The target is a PadR family transcriptional regulator from Vagococcus allomyrinae.

Target sequence: MDDLINKYVPMTETAFLILSSLQEPKHGYLIMAYTKKVTHNRIVLANGTLYGTLSRMERDKLVTVQEDNQRKIYHLTELGNTILKIECRRIQELSHLIEEGR

Starting minibinder sequence: SNYSDEEILEIVAQVLRENGVSEKEVAAVISVIREQMEILGEIGMTADDAEAATESVLQYDLGYPEAEAARIAAEVKRRLQ

The two are predicted to dock like this:
């Protein structure tokens, strides 16, 4: 656990967007569509970056892949969700340093 | 040029068939692009989006060689421009 926290916290914006998109299972390319939508076209992932990141996350057991009738669907694991929540907490703590009345 | 969502899907399917992609594999590509259209909604889908989706499914889902997937996807983009 601590080794994975050190590896993924802090994570890149790309890694964060990929993990957050998988709160609902998705085909790999639909992660890219999600990223484009939620960032209003600011971030458009190249296929190599997307699939290279997913492969690393699968090796680290943060995501799994289910193959069904020639489609690969990615799922966030409980471990992946835990790492995502830890990063969310880190970001919230940083954000609160700026907010008035905290 | 401005294609409707249905026109984009038909153009993609047509390019895939011209390049020898089986109907089962064409359906796989089309299903992903249709879901992409649903996610993007009002933002809309560009020729670059269709190219990237086509390449993604051919290469990473269906196991086409990288060069072949890229070539077919580029033709999709050209047909939509």
């Amino acid at each position: 656990m601590d080794d994975l926290i050190n590896k993924y916290v802090p994570m890149t914006e790309t890694a964060f967007l990929i993990l957050s998109s998988l709160q609902e299972p998705k085909h790999g390319y639909l992660i890219m569509a999600y990223t484009k939508k939620v960032t209003h076209n600011r971030i458009v992932l190249a296929n190599g970056t997307l699939y290279g990141t997913l492969s690393r996350m699968e090796r680290d057991k943060l995501v799994t892949v289910q193959e069904d009738n020639q489609r690969k669907i990615y799922h966030l694991t409980e471990l992946g969700n835990t790492i995502l929540k830890i990063e969310c907490r880190r970001i919230q703590e940083l954000s609160h340093l700026i907010e008035e009345g905290r | 040029s401005n294609y409707s969502d249905e026109e984009i899907l038909e153009i993609v399917a047509q390019v895939l068939r011209e390049n020898g992609v089986s109907e089962k594999e064409v359906a796989a590509v089309i299903s992903v692009i249709r879901e992409q259209m649903e996610i993007l909604g009002e933002i809309g889908m560009t020729a670059d989006d269709a190219e990237a989706a086509t390449e993604s499914v051919l290469q990473y889902d269906l196991g086409y060689p990288e060069a072949e997937a890229a070539r077919i996807a580029a033709e999709v983009k050209r047909r939509l421009q």

All structures and binding effects described here come from computation, not measurement.

A53V is predicted to have essentially no effect on binding. On binder helix 3, alanine and valine both rest against target Y29, so there seems to be room for a slightly larger nonpolar group, although binder V32 trades target Y29 for L30. The starting sequence remains the template, the best design so far, on which each swap is made.

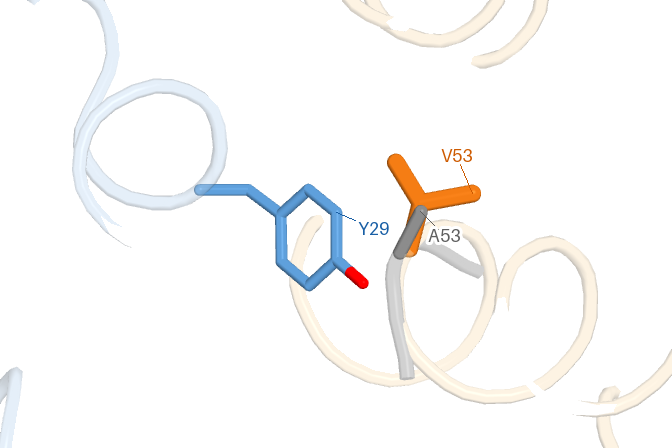
A53V beside target Y29, with the old side chain in gray, the new one in orange and the target in blue. Only one of the repeated predictions is pictured each time, with dashes for its possible hydrogen bonds; the text goes by what most predictions agree on, which may be fewer bonds.

According to the prediction, the V32L+L62I design binds the target worse than the template. Binder V32 had fitted against target H27 and Y29, and binder L62 against target Q70, but the new design cannot be placed reliably. Leucine may crowd the two rings, though either swap could be responsible. Neither is kept.

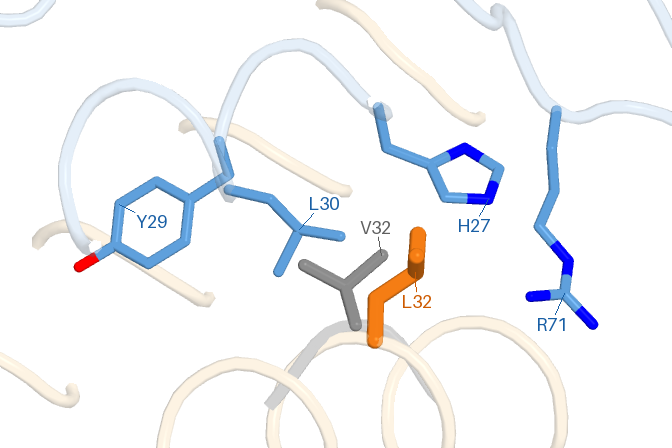
V32L with target H27, Y29, L30 and R71.

Modeled next is I43L, which appears to enhance binding. In the loop after binder helix 2, isoleucine touched target K37, whereas leucine finds no consistent partner in this model, so the contacts do not explain the gain. I43L joins the template.

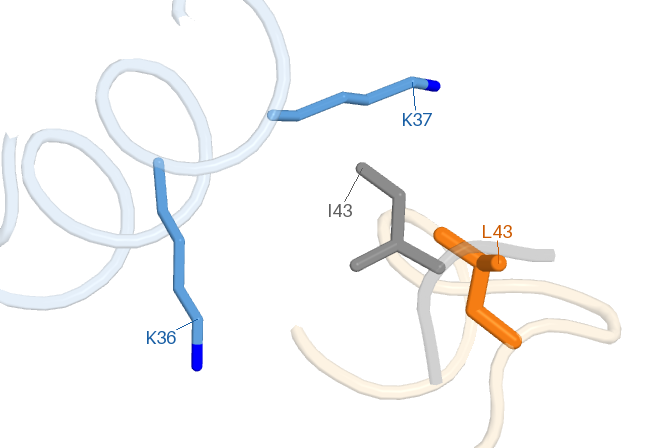
I43L near target K36 and K37.

In terms of predicted binding, S56E makes the design far inferior to the template. The serine on helix 3 lay against target Y29 and Y51 and hydrogen-bonded to Y51; with glutamate, no dependable binding arrangement emerges. A carboxylate may be costly to bury among these aromatic rings. S56 stays.

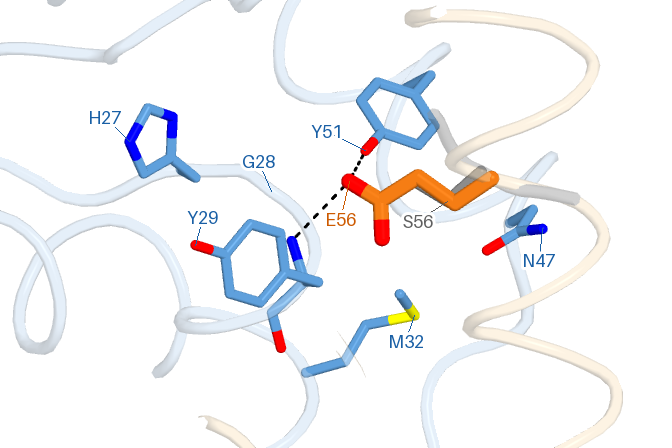
S56E among target H27, Y29, M32, N47 and Y51.

E25Q has no appreciable effect on computed binding. Glutamate and glutamine on helix 2 both only graze target Q70, suggesting that the charge at this edge of the interface matters little in the current template. The swap is set aside.

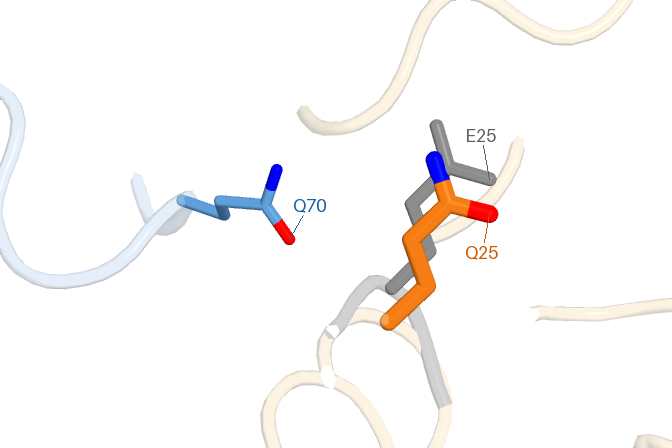
E25Q beside target Q70.

The prediction has Y60T+D61W binding worse than the template. Binder Y60 lay against target N47 and Y51, with a backbone hydrogen bond to K72, while binder D61 hydrogen-bonded to target H27 and touched R71. The new design's placement is uncertain. Losing an aromatic surface and replacing a small acid with a bulky ring could each hurt, and both swaps are dropped.

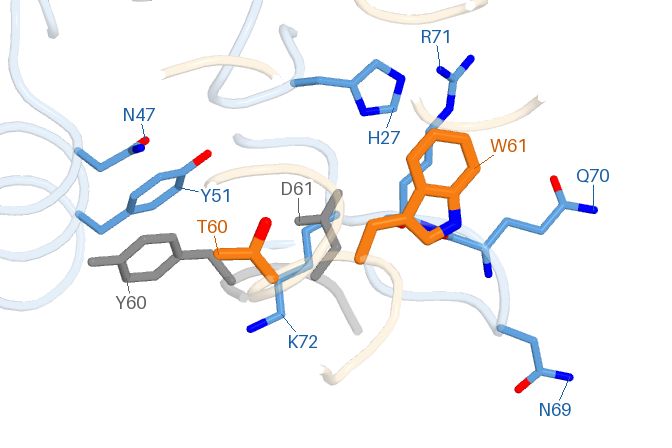
Y60T+D61W with target H27, N47, Y51, R71 and K72.

The swap modeled here is P65S, and it appears to leave binding unaffected. Neither proline nor serine in this binder loop makes lasting contact with the target, which probably explains the indifference. The template is unchanged.

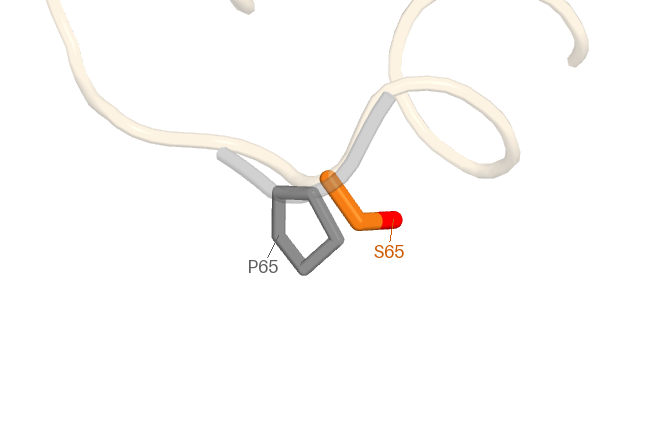
P65S, with no target residue close enough to draw.

For binding the target, A28E+E55N is expected to make the design much inferior to the template. Binder A28 only skimmed target N69, Q70 and R71, and binder E55 only skimmed target N47, yet the altered design has no trustworthy docked position. Glutamate might not fit where alanine did, but these faint contacts do not settle the cause. Both swaps are discarded.

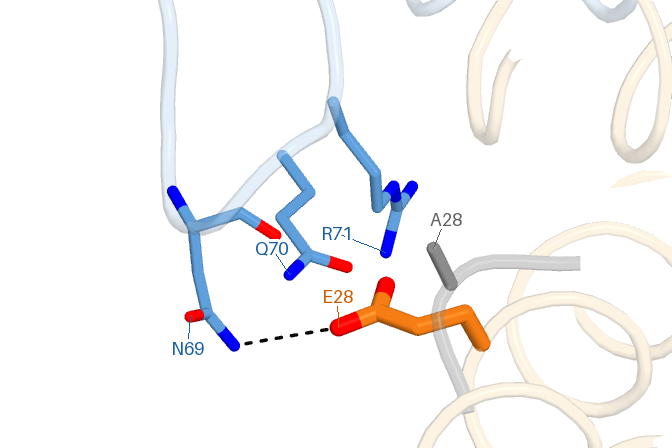
A28E facing target N69, Q70 and R71.

E25K comes out neutral for predicted binding. Lysine brushes target Q70 just as glutamate did, so even reversing the charge produces no new interaction. The template keeps E25.

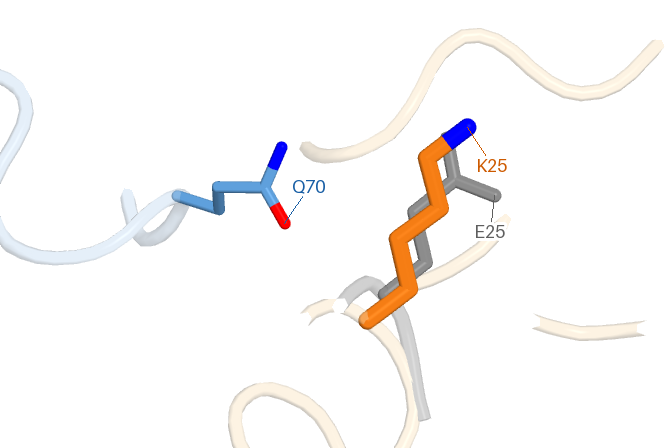
E25K beside target Q70.

According to the prediction, the L62K design binds about as well as the template. Leucine leaned on target Q70, while lysine donates a hydrogen bond to that residue's backbone. Elsewhere, binder E55 gains a hydrogen bond to target N47, and binder I39 loses a backbone hydrogen bond to target K37. These changes may offset one another, and the swap is not adopted.

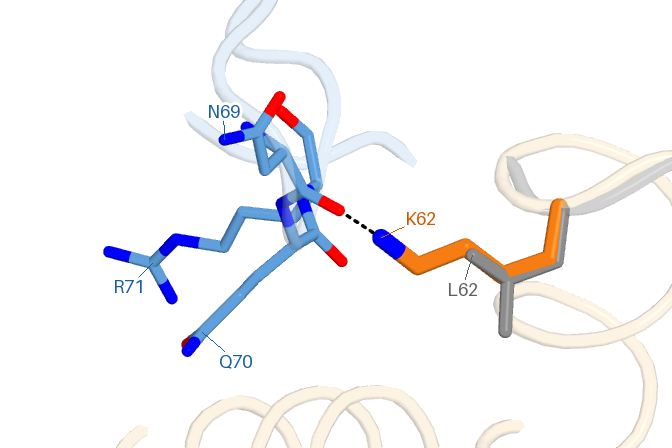
L62K with target N69, Q70 and R71.

What is modeled in this design is Q36G+L62R, and it appears to enhance binding greatly. Binder Q36 had pressed against target Y29 and hydrogen-bonded to it; glycine leaves only glancing contact with Y29, L30 and A33. Binder R62 keeps leucine's contact with target Q70 and adds hydrogen bonds to its side chain and backbone.

The surroundings shift too. Binder L40 gains contact with target A33, and binder L43 and D49 with target K36, while backbone hydrogen bonds to target Y29 and K37 disappear. Removing the glutamine may let helix 2 settle differently, and arginine may secure the target loop, but neither swap is tested alone. Both enter the template.

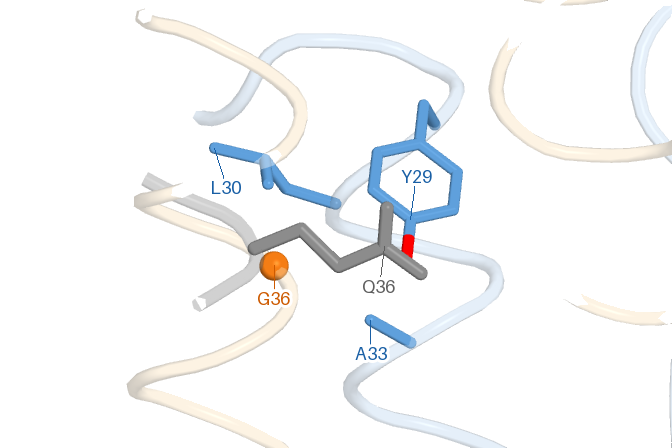
Q36G opposite target Y29, L30 and A33.

In terms of modeled binding, E25Q makes the design superior to this new template. Residue 25 still only grazes target Q70, but binder K24 and A28 now meet Q70, and binder S31 hydrogen-bonds to target R71, while some contacts with target Y29, L30 and K36 lapse. Since the same swap was neutral earlier, the benefit seems indirect and dependent on the surrounding sequence. E25Q is carried forward.

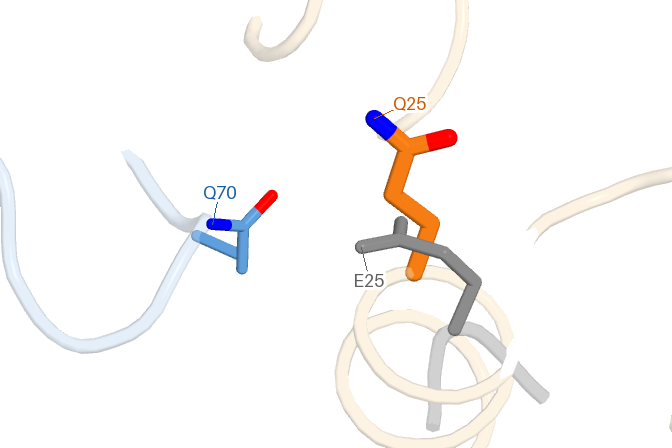
E25Q next to target Q70.

A53E is computed to be strongly unfavorable for binding. Alanine sat against target Y29, and the glutamate design cannot be positioned with confidence. Valine was tolerated on an earlier template, which suggests that charge or extra length is the trouble beside this ring. A53 stays.

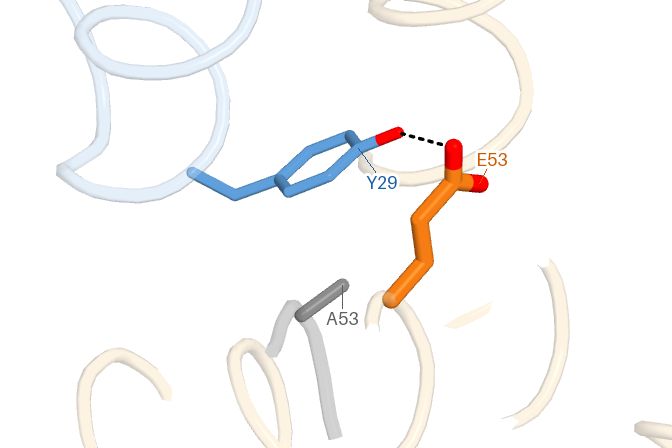
A53E beside target Y29.

By the prediction, the S56M design binds much like the template. Serine's hydrogen bonds to target N47 and Y51 give way to methionine's broader contact with Y29, M32, N47, L50 and Y51. Nonpolar packing plausibly compensates for the lost bonds, which points to charge more than size as the problem with S56E. The template retains serine.

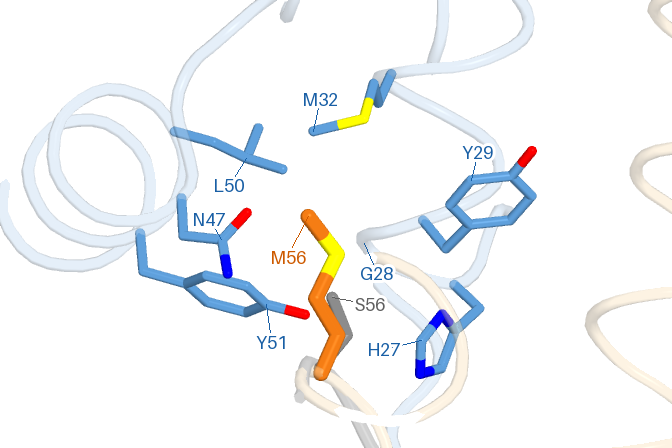
S56M among target Y29, M32, N47, L50 and Y51.

E55F, when modeled, appears to leave binding unaffected. Glutamate hydrogen-bonded to target N47, whereas phenylalanine simply lies against it, and binder A52 loses its backbone hydrogen bond to the same residue. Those bonds seem replaceable by packing, without net benefit. E55 remains.

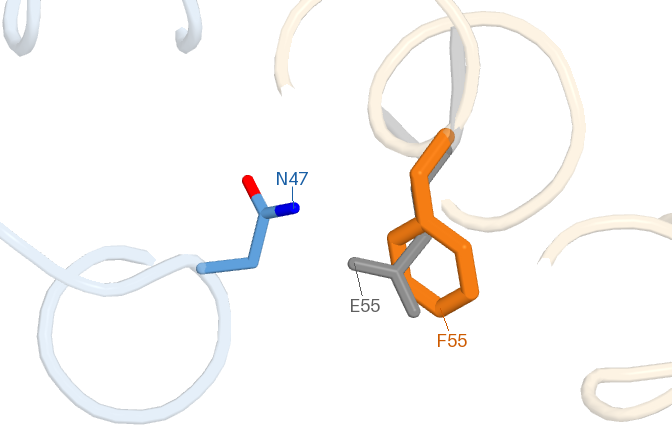
E55F beside target N47.

As for binding, Y60F is predicted to put the design on par with the template. Both rings contact target N47 and Y51, implying that the tyrosine hydroxyl adds little. The template keeps Y60.

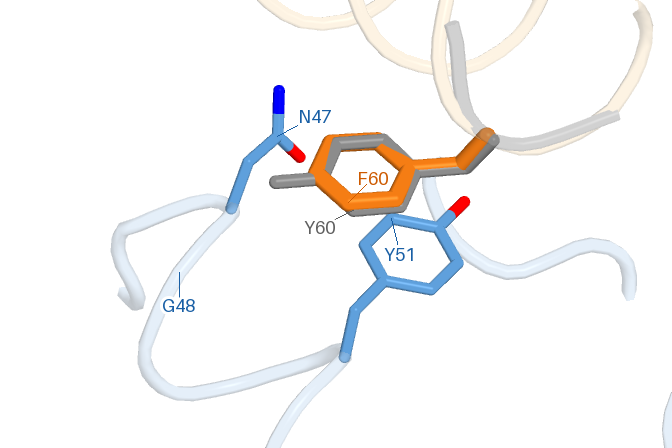
Y60F with target N47, G48 and Y51.

V32T is highly unfavorable for predicted binding. Threonine keeps valine's contacts with target H27 and Y29 but loses R71. The hydrogen bonds from binder S31 to target R71 and from binder D49 to target Y29 also vanish. Because threonine and valine are so alike in shape, the likely cost is a hydroxyl in a spot suited to a methyl group. V32 stays.

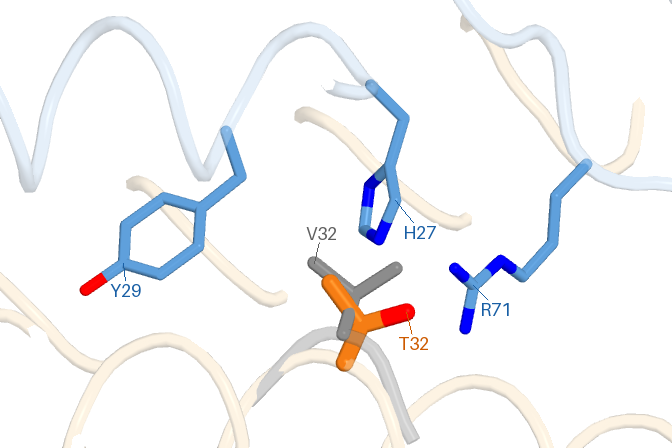
V32T with target H27, Y29 and R71.

According to the prediction, K24L+L40F binds about the same as the template. Binder L24 touches target Q70 as lysine did. Binder F40 keeps leucine's contacts with target A33 and K36, while the backbone hydrogen bond to target K37 passes to binder I39. Much the same surface seems to be covered, and neither swap is kept.

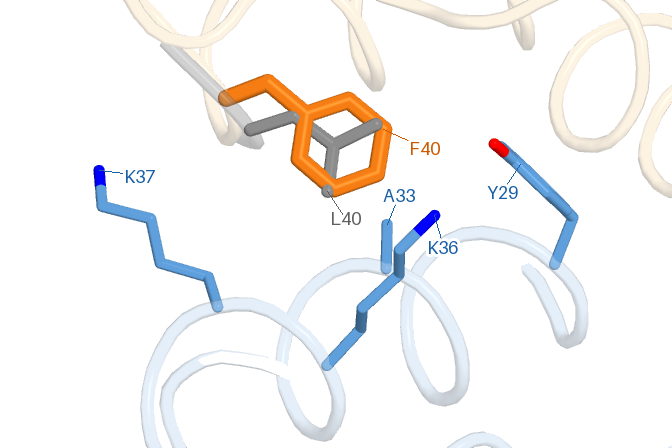
L40F with target Y29, A33, K36 and K37.

The best design overall carries E25Q+Q36G+I43L+L62R. It is predicted to bind far better than the starting minibinder, with a confidently modeled interface.

Final sequence: SNYSDEEILEIVAQVLRENGVSEKQVAAVISVIREGMEILGELGMTADDAEAATESVLQYDRGYPEAEAARIAAEVKRRLQ

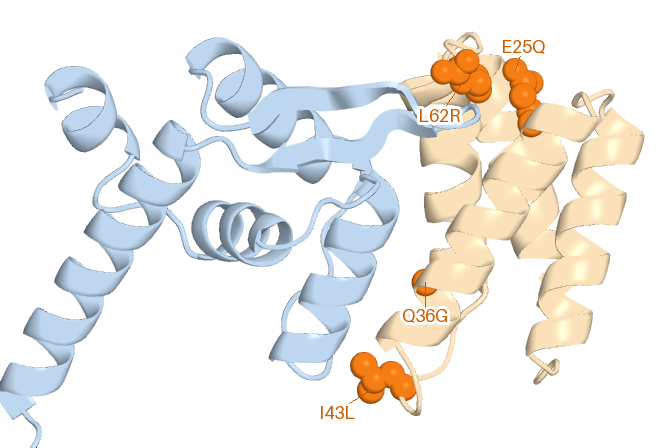
The whole final complex, with the target in pale blue, the binder in pale orange and the side chains that differ from the start as orange spheres.

The predictions favor a binder whose helices 2 and 3 bring compact, nonpolar side chains to target Y29: valine at 32, and alanine or valine at 53. Beside target N47 and Y51, binder position 56 accepts hydrogen-bonding serine or nonpolar methionine, and position 60 accepts tyrosine or phenylalanine. Binder I39, L40 and L43 cover the target helix from L30 to K37, with leucine preferred to isoleucine at 43. Glycine at 36 is favored together with arginine at 62, and glutamine at 25 helps in their company.

Polar contacts surround this core. In the final model, binder E35, D49 and R62 form salt bridges with target R71, K36 and E67, respectively, and binder D61 hydrogen-bonds to target H27, though no design isolates their contributions. Binder positions 24, 40, 55 and 65 tolerate the swaps tried in the neutral designs. The predictions argue against polar threonine at 32 and glutamate at 53 or 56, and against the pairs V32L+L62I, Y60T+D61W and A28E+E55N.